The binder covers a patch of strands and loops on a FLYWCH-type domain-containing protein from Trichinella, where aromatic and aliphatic side chains lie among polar and charged ones. The binder is a 120-residue nanobody, numbered sequentially rather than by an antibody scheme. All structures here are modelled, so every effect on binding is a prediction, not a measurement.

Target: MADNLHLVLNNRNNYNLVYEGRVHFLKHTNFEEKQWVCSHVRSGCRGTVYTNLEVSTVSRTEPHAETCTADDSVLYKIEKRNTLKRRAGEETKPVPQIYREESSIASTNVETAGQFPPFKTVKSAMYRSRAKRFS

Starting binder: EVQLVESGGGLVQPGGSLTLSCAASGSSIIGYLVAWYRQAPGKKRELVAGINSRRITKYMDSVKGRFTISRDNAKNSVYLQMNSLRAEDTAVYYCAAVHPGPRLVGPKYWGQGTLVTVSS

The predicted pose of the binder on its target:
């Protein structure tokens, strides 16, 4: 149960919940539980996950729309994007070098080689993270 | 991270009053949901009262009208005023805090507890 709940940071440094191949936004916290709604709620998906306050167990769920397809690699993609952004903001080596290093590690594993984000999809985020070092 | 310390427990006669305090340190709890829980021997821990950052409160049915939860953000503290105490209120009382927003989704922080004994 708990091993399929994953908290990941988004671009605004808010936590999202990845559960069973789908991304969820925190909608509400009461004194007993947290309500997490599908990231595709604006597209009509009403999928919902209810967790305890510690986000360690699922108490109940509401189903996703039939058109809302789970992606078993979504956690990996988010985690790698976040790693690239973190390294760009923390290290002094060139952004393309950071990307090549992480991409090279991913290419040594057949299951992950095709799932690593292309440079063009992360380039701007990496440079924005680098730029924050001056503020 | 938040550290919580409860105080104010003790021995009191039925019908008496106690004020429990939950003092927070390490970080401000201004934005936090804070709640008092209690656990009597052999029973499950139960929510007694809660207060959110806008001072909206919730109480378990058996304590409504007798207990009042409040917060003092300047002192980084939450209080439980317990009046008209009964033998069944005997328990260890715990303060807990959780951040309600998505920026600080972390563990629920717990104090060590304070014992309240209501006995004649």
């Amino acid at each position: 149960m708990a091993d399929n709940l994953h908290l990941v940071l988004n671009n605004r440094n808010n936590y999202n919940l990845v559960y069973e191949g789908r991304v969820h936004f925190l909608k509400h916290t009461n004194f007993e539980e947290k309500q997490w709604v599908c990231s595709h709620v604006r597209s009509g998906c009403r999928g919902t996950v209810y967790t305890n306050l510690e986000v360690s167990t699922v108490s109940r769920t509401e189903p996703h729309a039939e058109t809302c397809t789970a992606d078993d690699s979504v956690l990996y993609k988010i985690e790698k994007r976040n790693t690239l952004k973190r390294r760009a903001g923390e290290e002094t080596k060139p952004v393309p070098q950071i990307y090549r290093e992480e991409s090279s590690i991913a290419s040594t594993n057949v299951e992950t080689a095709g799932q690593f984000p292309p440079f063009k999809t992360v380039k701007s985020a990496m440079y924005r993270s680098r730029a924050k070092r001056f503020s | 991270e938040v550290q919580l310390v409860e105080s104010g427990g003790g021995l009191v006669q039925p019908g008496g009053s106690l004020t429990l305090s939950c003092a927070a340190s390490g970080s401000s709890i201004i934005g936090y949901l804070v709640a008092w829980y209690r656990q009597a021997p052999g029973k499950k821990r139960e929510l007694v009262a809660g207060i959110n950052s806008r001072r909206i409160t919730k109480y378990m049915d058996s304590v409504k009208g007798r207990f009042t939860i409040s917060r003092d953000n300047a002192k980084n503290s939450v209080y439980l005023q317990m009046n008209s105490l009964r033998a069944e209120d005997t328990a260890v009382y715990y303060c807990a805090a959780v951040h309600p927003g998505p920026r600080l989704v972390g563990p629920k922080y717990w104090g060590q507890g304070t014992l309240v004994t209501v006995s004649s």

The target's strands present L7, Y15, L26, T29 and W36, and its loops present N30, F31, L53 and E54. The nanobody's CDR1 and CDR2 meet F31, while CDR3 spans most of the rest. The starting binder is the first lead.

## Design 1

Problem: Does P102→L in CDR3 hurt binding?

Solution: Yes, it is predicted to hurt badly. Binder P102 rests against target N14 and L26 and forms a backbone-to-backbone hydrogen bond with Y15. With leucine, no reliable bound arrangement emerges. Proline's rigid ring probably shapes the loop for that pairing.

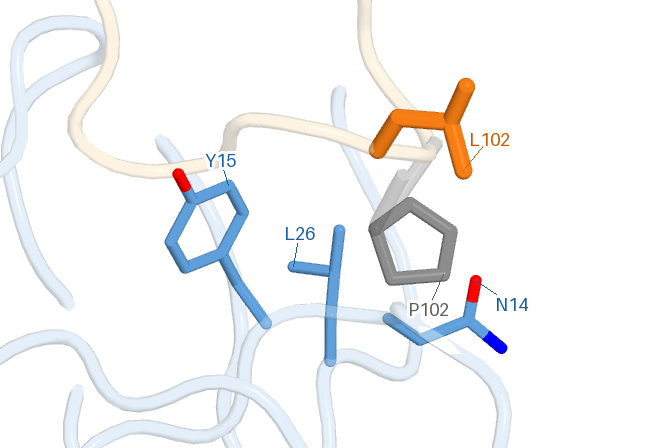
P102→L overlaid on the lead's pose, with the old side chain gray, the new one orange, and target N14, Y15 and L26 blue. Dashes in these pictures mark polar contacts in a single prediction; a bond that most other predictions lack is treated as absent in the text.

## Design 2

Problem: Is binding impaired by V34→P + R103→S?

Solution: Yes, predicted binding is severely impaired. Binder V34 in CDR1 only grazes target F31, while R103 in CDR3 hydrogen-bonds to the backbone of target R12. The variant has no dependable placement on the target, and this design alone cannot separate the two replacements.

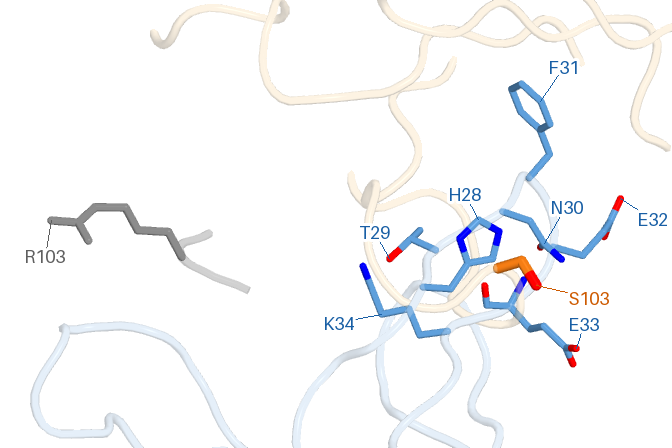
R103→S overlaid on the lead's pose, with target residues H28 through K34.

## Design 3

Problem: Would ordering V34→P alone give me a better binder than I have now?

Solution: No, expect a far worse one. The binder again fails to dock convincingly, so this replacement suffices to explain the previous result. Since valine hardly meets target F31, the damage is probably internal: proline removes a backbone hydrogen-bond donor and can distort a strand.

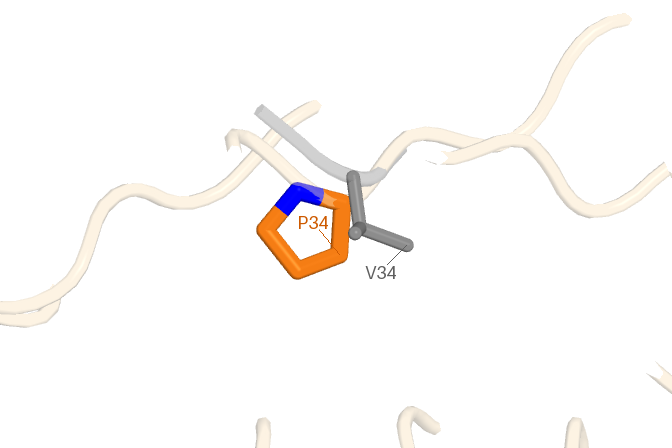
V34→P, with no target residue near enough to draw.

## Design 4

Problem: Should I expect V98→P to boost binding?

Solution: No, expect a steep decline. Binder V98, at the start of CDR3, makes hydrophobic contact with target L53. With proline the bound position is uncertain, perhaps because the base of the loop loses its shape.

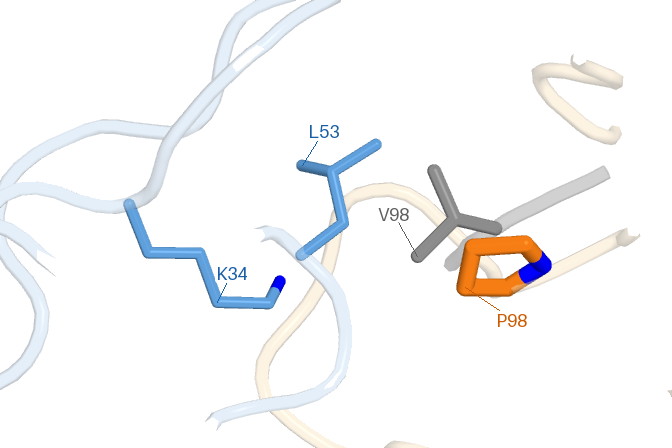
V98→P beside target K34 and L53.

## Design 5

Problem: Would you expect P107→V in CDR3 to destabilise the complex?

Solution: No, the complex is predicted to be stabilised, and this becomes the current lead. Neither residue touches the target consistently, but nearby binder V105 gains contact with target K34. Releasing proline's backbone constraint may let the loop settle more favorably.

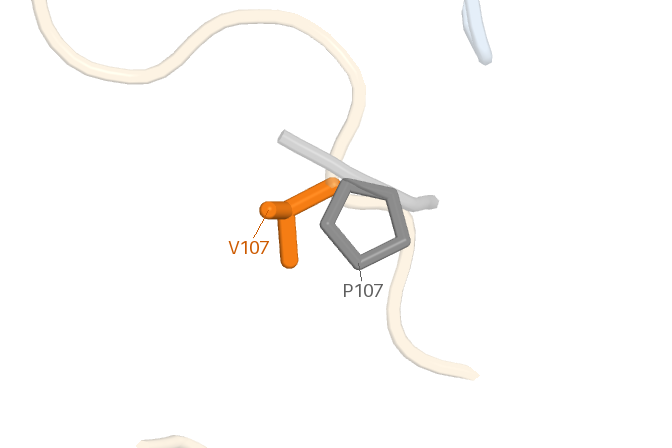
P107→V, with no target residue within drawing range.

## Design 6

Problem: For L33→V in CDR1, which way does binding move, if at all?

Solution: Sharply downward, in the model. Binder L33 lies against target T29, N30 and F31, whereas valine reaches only F31. The shorter side chain apparently covers too little of this loop, and a new contact between binder V105 and target V55 does not compensate.

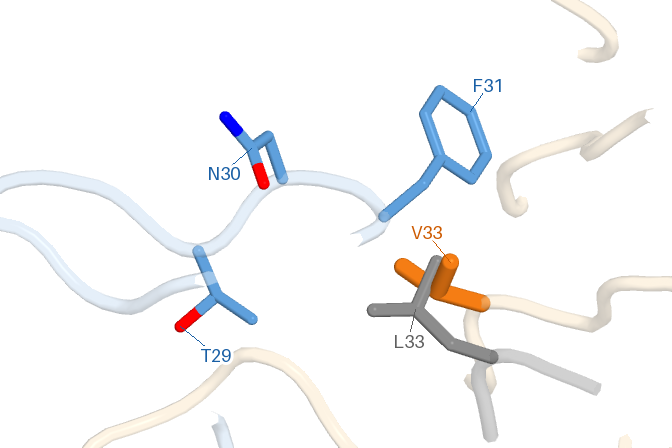
L33→V beside target T29, N30 and F31.

## Design 7

Problem: Does G50→I in CDR2 hurt binding?

Solution: Yes, predicted binding weakens. Glycine scarcely reaches target F31, while the new isoleucine and binder I56 both press against it. Binder H99 gains a backbone hydrogen bond to target K34, and binder R103 loses its bond to target R12. These mostly added contacts do not explain the decline.

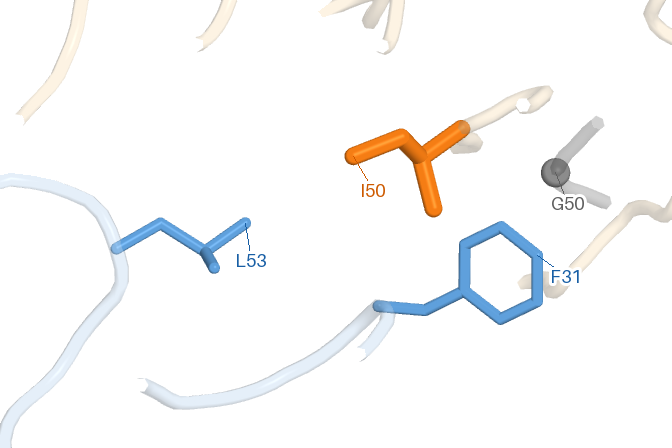
G50→I beside target F31 and L53.

## Design 8

Problem: Is binding impaired by V105→Q in CDR3?

Solution: Yes, the computed impairment is large. Binder V105 nestles among target L7, Y15, K34 and W36, and the glutamine variant finds no trustworthy binding position. A longer, polar amide probably suits this largely hydrophobic surface poorly.

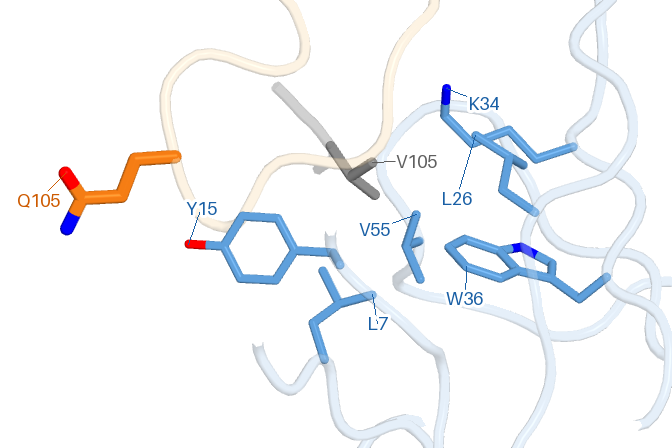
V105→Q overlaid on the lead's pose, among target L7, Y15, K34 and W36.

## Design 9

Problem: Would ordering K108→R in CDR3 give me a better binder?

Solution: Yes, a better binder is predicted, and it becomes the current lead, retaining P107→V. Lysine already contacts target E54 and forms a salt bridge with it. Arginine keeps both interactions and adds target L53, suggesting that its longer reach and flat charged tip serve both neighbors. Elsewhere, binder Y37 gains a hydrogen bond to the backbone of target F31, while binder N52 loses its contact with F31.

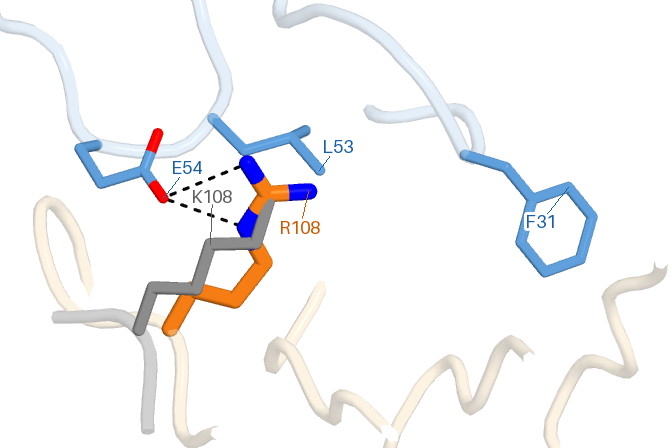
K108→R beside target F31, L53 and E54.

## Design 10

Problem: Should I expect I51→W in CDR2 to boost binding?

Solution: No, expect a decline. Both side chains merely brush target F31. However, binder Y37 loses its hydrogen bond to F31, and binder R108 fits less closely against target E54. The bulky ring may shift the binder without offering anything in return.

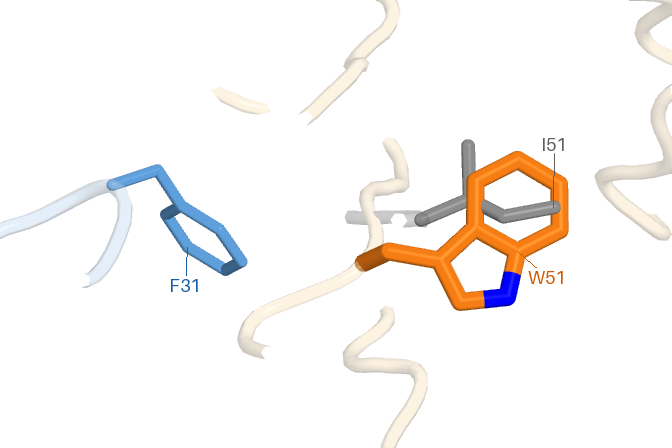
I51→W near target F31.

## Design 11

Problem: Would you expect S28→T + P100→E to destabilise the complex?

Solution: No, the modelled complex is more stable, and both replacements join the current lead. Binder position 28 in CDR1 has no lasting target contact either way. In CDR3, E100 keeps proline's packing and backbone hydrogen bond with target T29. Binder L33 loses contact with T29, and binder Y37 loses its bond to target F31. The contacts leave the gain unexplained, and neither replacement can be credited alone.

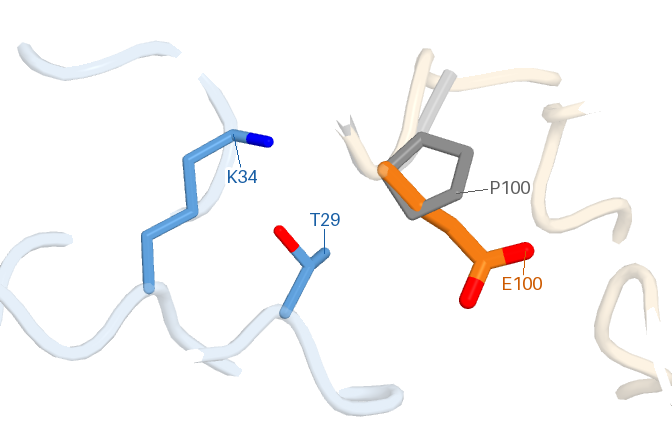
P100→E beside target T29 and K34.

## Design 12

Problem: For T57→L in CDR2, indicate the direction of any change in binding.

Solution: Essentially no change is predicted, so the current lead stays. Threonine and leucine both just skim target F31, so the extra hydrophobic surface probably has little to engage.

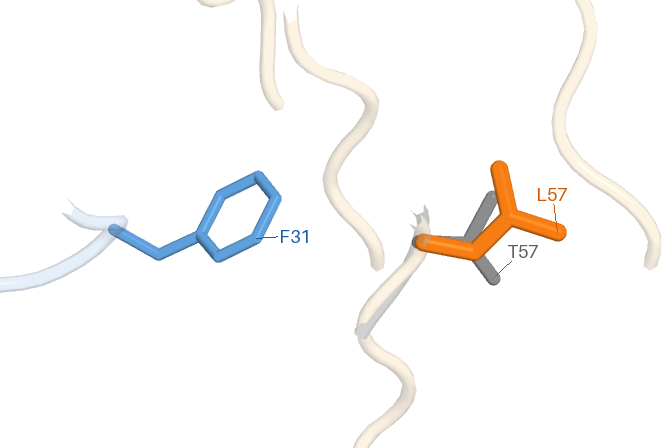
T57→L near target F31.

## Design 13

Problem: Does E100→Q + R103→S hurt binding?

Solution: No, predicted binding is about the same, and the pair is not carried forward. Binder Q100 preserves the packing and backbone hydrogen bond with target T29. In the current lead, R103 only brushes target R12 through Y15, and serine does likewise, minus R12. Neither charge seems essential, although opposing effects could cancel.

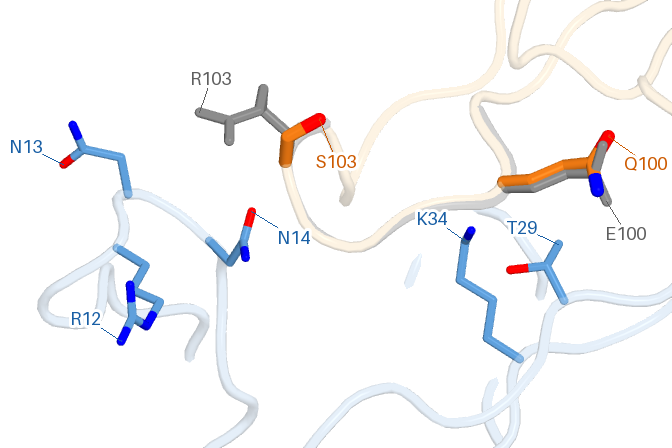
E100→Q + R103→S with target R12, N13, N14, T29 and K34.

## Design 14

Problem: Is binding impaired by V105→L?

Solution: Yes, modelled binding is impaired. In the current lead, binder V105 sits against target L7 and Y15, and leucine additionally reaches K34 and W36. Those extra contacts do not account for a loss. Together with the glutamine result, this suggests that valine's compact, beta-branched shape matters as well as its hydrophobicity.

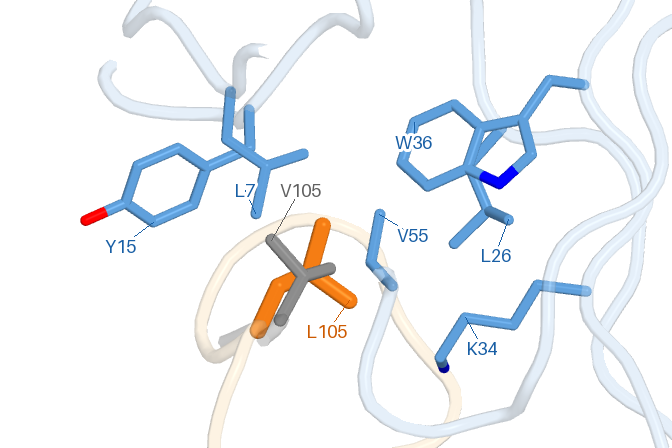
V105→L among target L7, Y15, K34 and W36.

## Design 15

Problem: Would ordering L33→W give me a better binder?

Solution: No, a worse binder is predicted. Binder L33 now lies against target N30 and F31. Tryptophan keeps F31 and reaches target L53, but trades packing against N30 for a hydrogen bond to its backbone. Binder N52 and V105 also gain contacts with target F31 and K34, respectively. Leucine's fit at N30 appears to be worth more than these additions.

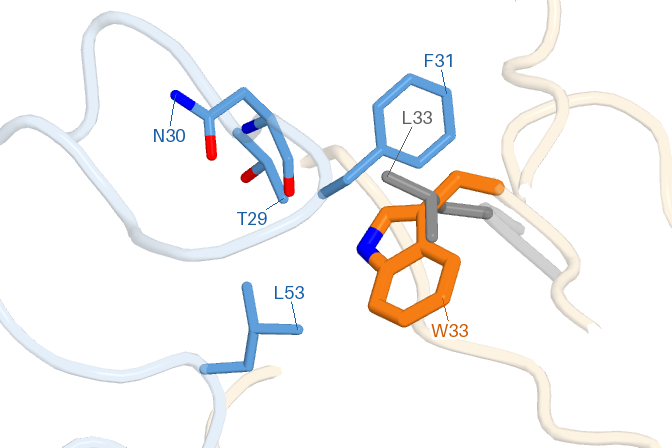
L33→W beside target T29, N30, F31 and L53.

## Design 16

Problem: Should I expect L33→F to boost binding?

Solution: No, expect a large decline. Phenylalanine meets target F31 and L53 but gives up leucine's contact with N30. Valine also loses N30 and fares far worse, whereas tryptophan retains a link and suffers less, which suggests that engaging N30 matters.

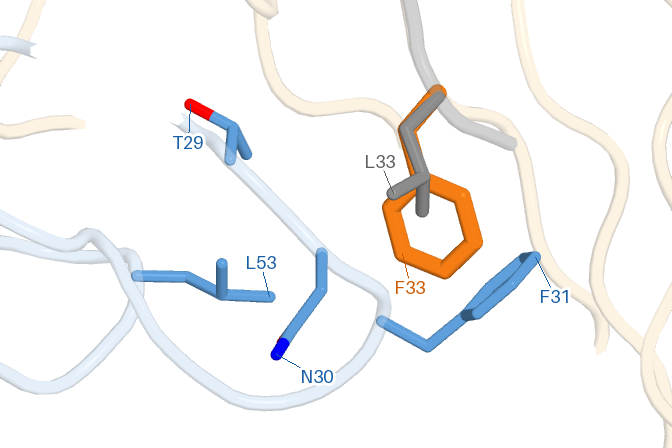
L33→F beside target T29, N30, F31 and L53.

## What the target wants

The best overall is design 11, carrying S28→T + P100→E + P107→V + K108→R. It is predicted to bind far better than the start, with a confidently modelled interface.

Final binder: EVQLVESGGGLVQPGGSLTLSCAASGSTIIGYLVAWYRQAPGKKRELVAGINSRRITKYMDSVKGRFTISRDNAKNSVYLQMNSLRAEDTAVYYCAAVHEGPRLVGVRYWGQGTLVTVSS

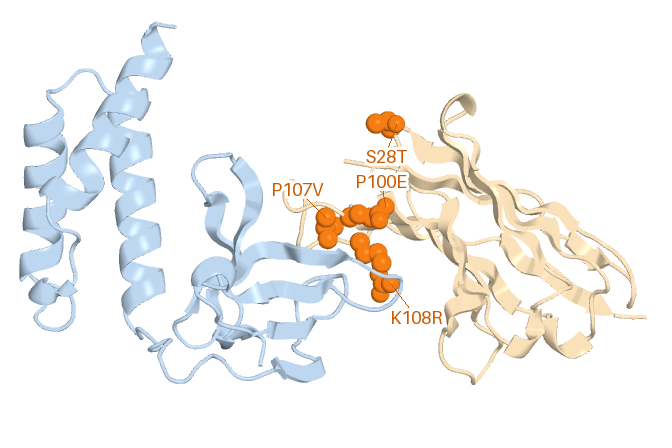
The final complex, with the target pale blue, the binder pale orange, and side chains that differ from the start as orange spheres.

The predictions favor leucine at binder position 33 against target N30 and F31, proline at 102 against N14 and L26, and valine at 105 against L7 and Y15. They also favor valine at 98 on target L53, and arginine at 108 contacting L53 while pairing with E54. Binder K58 lies against target F31 and forms a salt bridge with E32, though no design varies it.

Backbone hydrogen bonds tie binder positions 99, 100 and 102 to target K34, T29 and Y15, respectively, and the bond at 100 persists with proline, glutamate or glutamine. Just off the interface, valine is preferred to proline at binder position 107.

The predictions disfavor proline at binder positions 34 and 98, added bulk at 50 and 51, leucine at 102, a shorter or aromatic side chain at 33, and a polar or larger one at 105. On this surface, a well-fitting shape appears to count for more than additional contacts.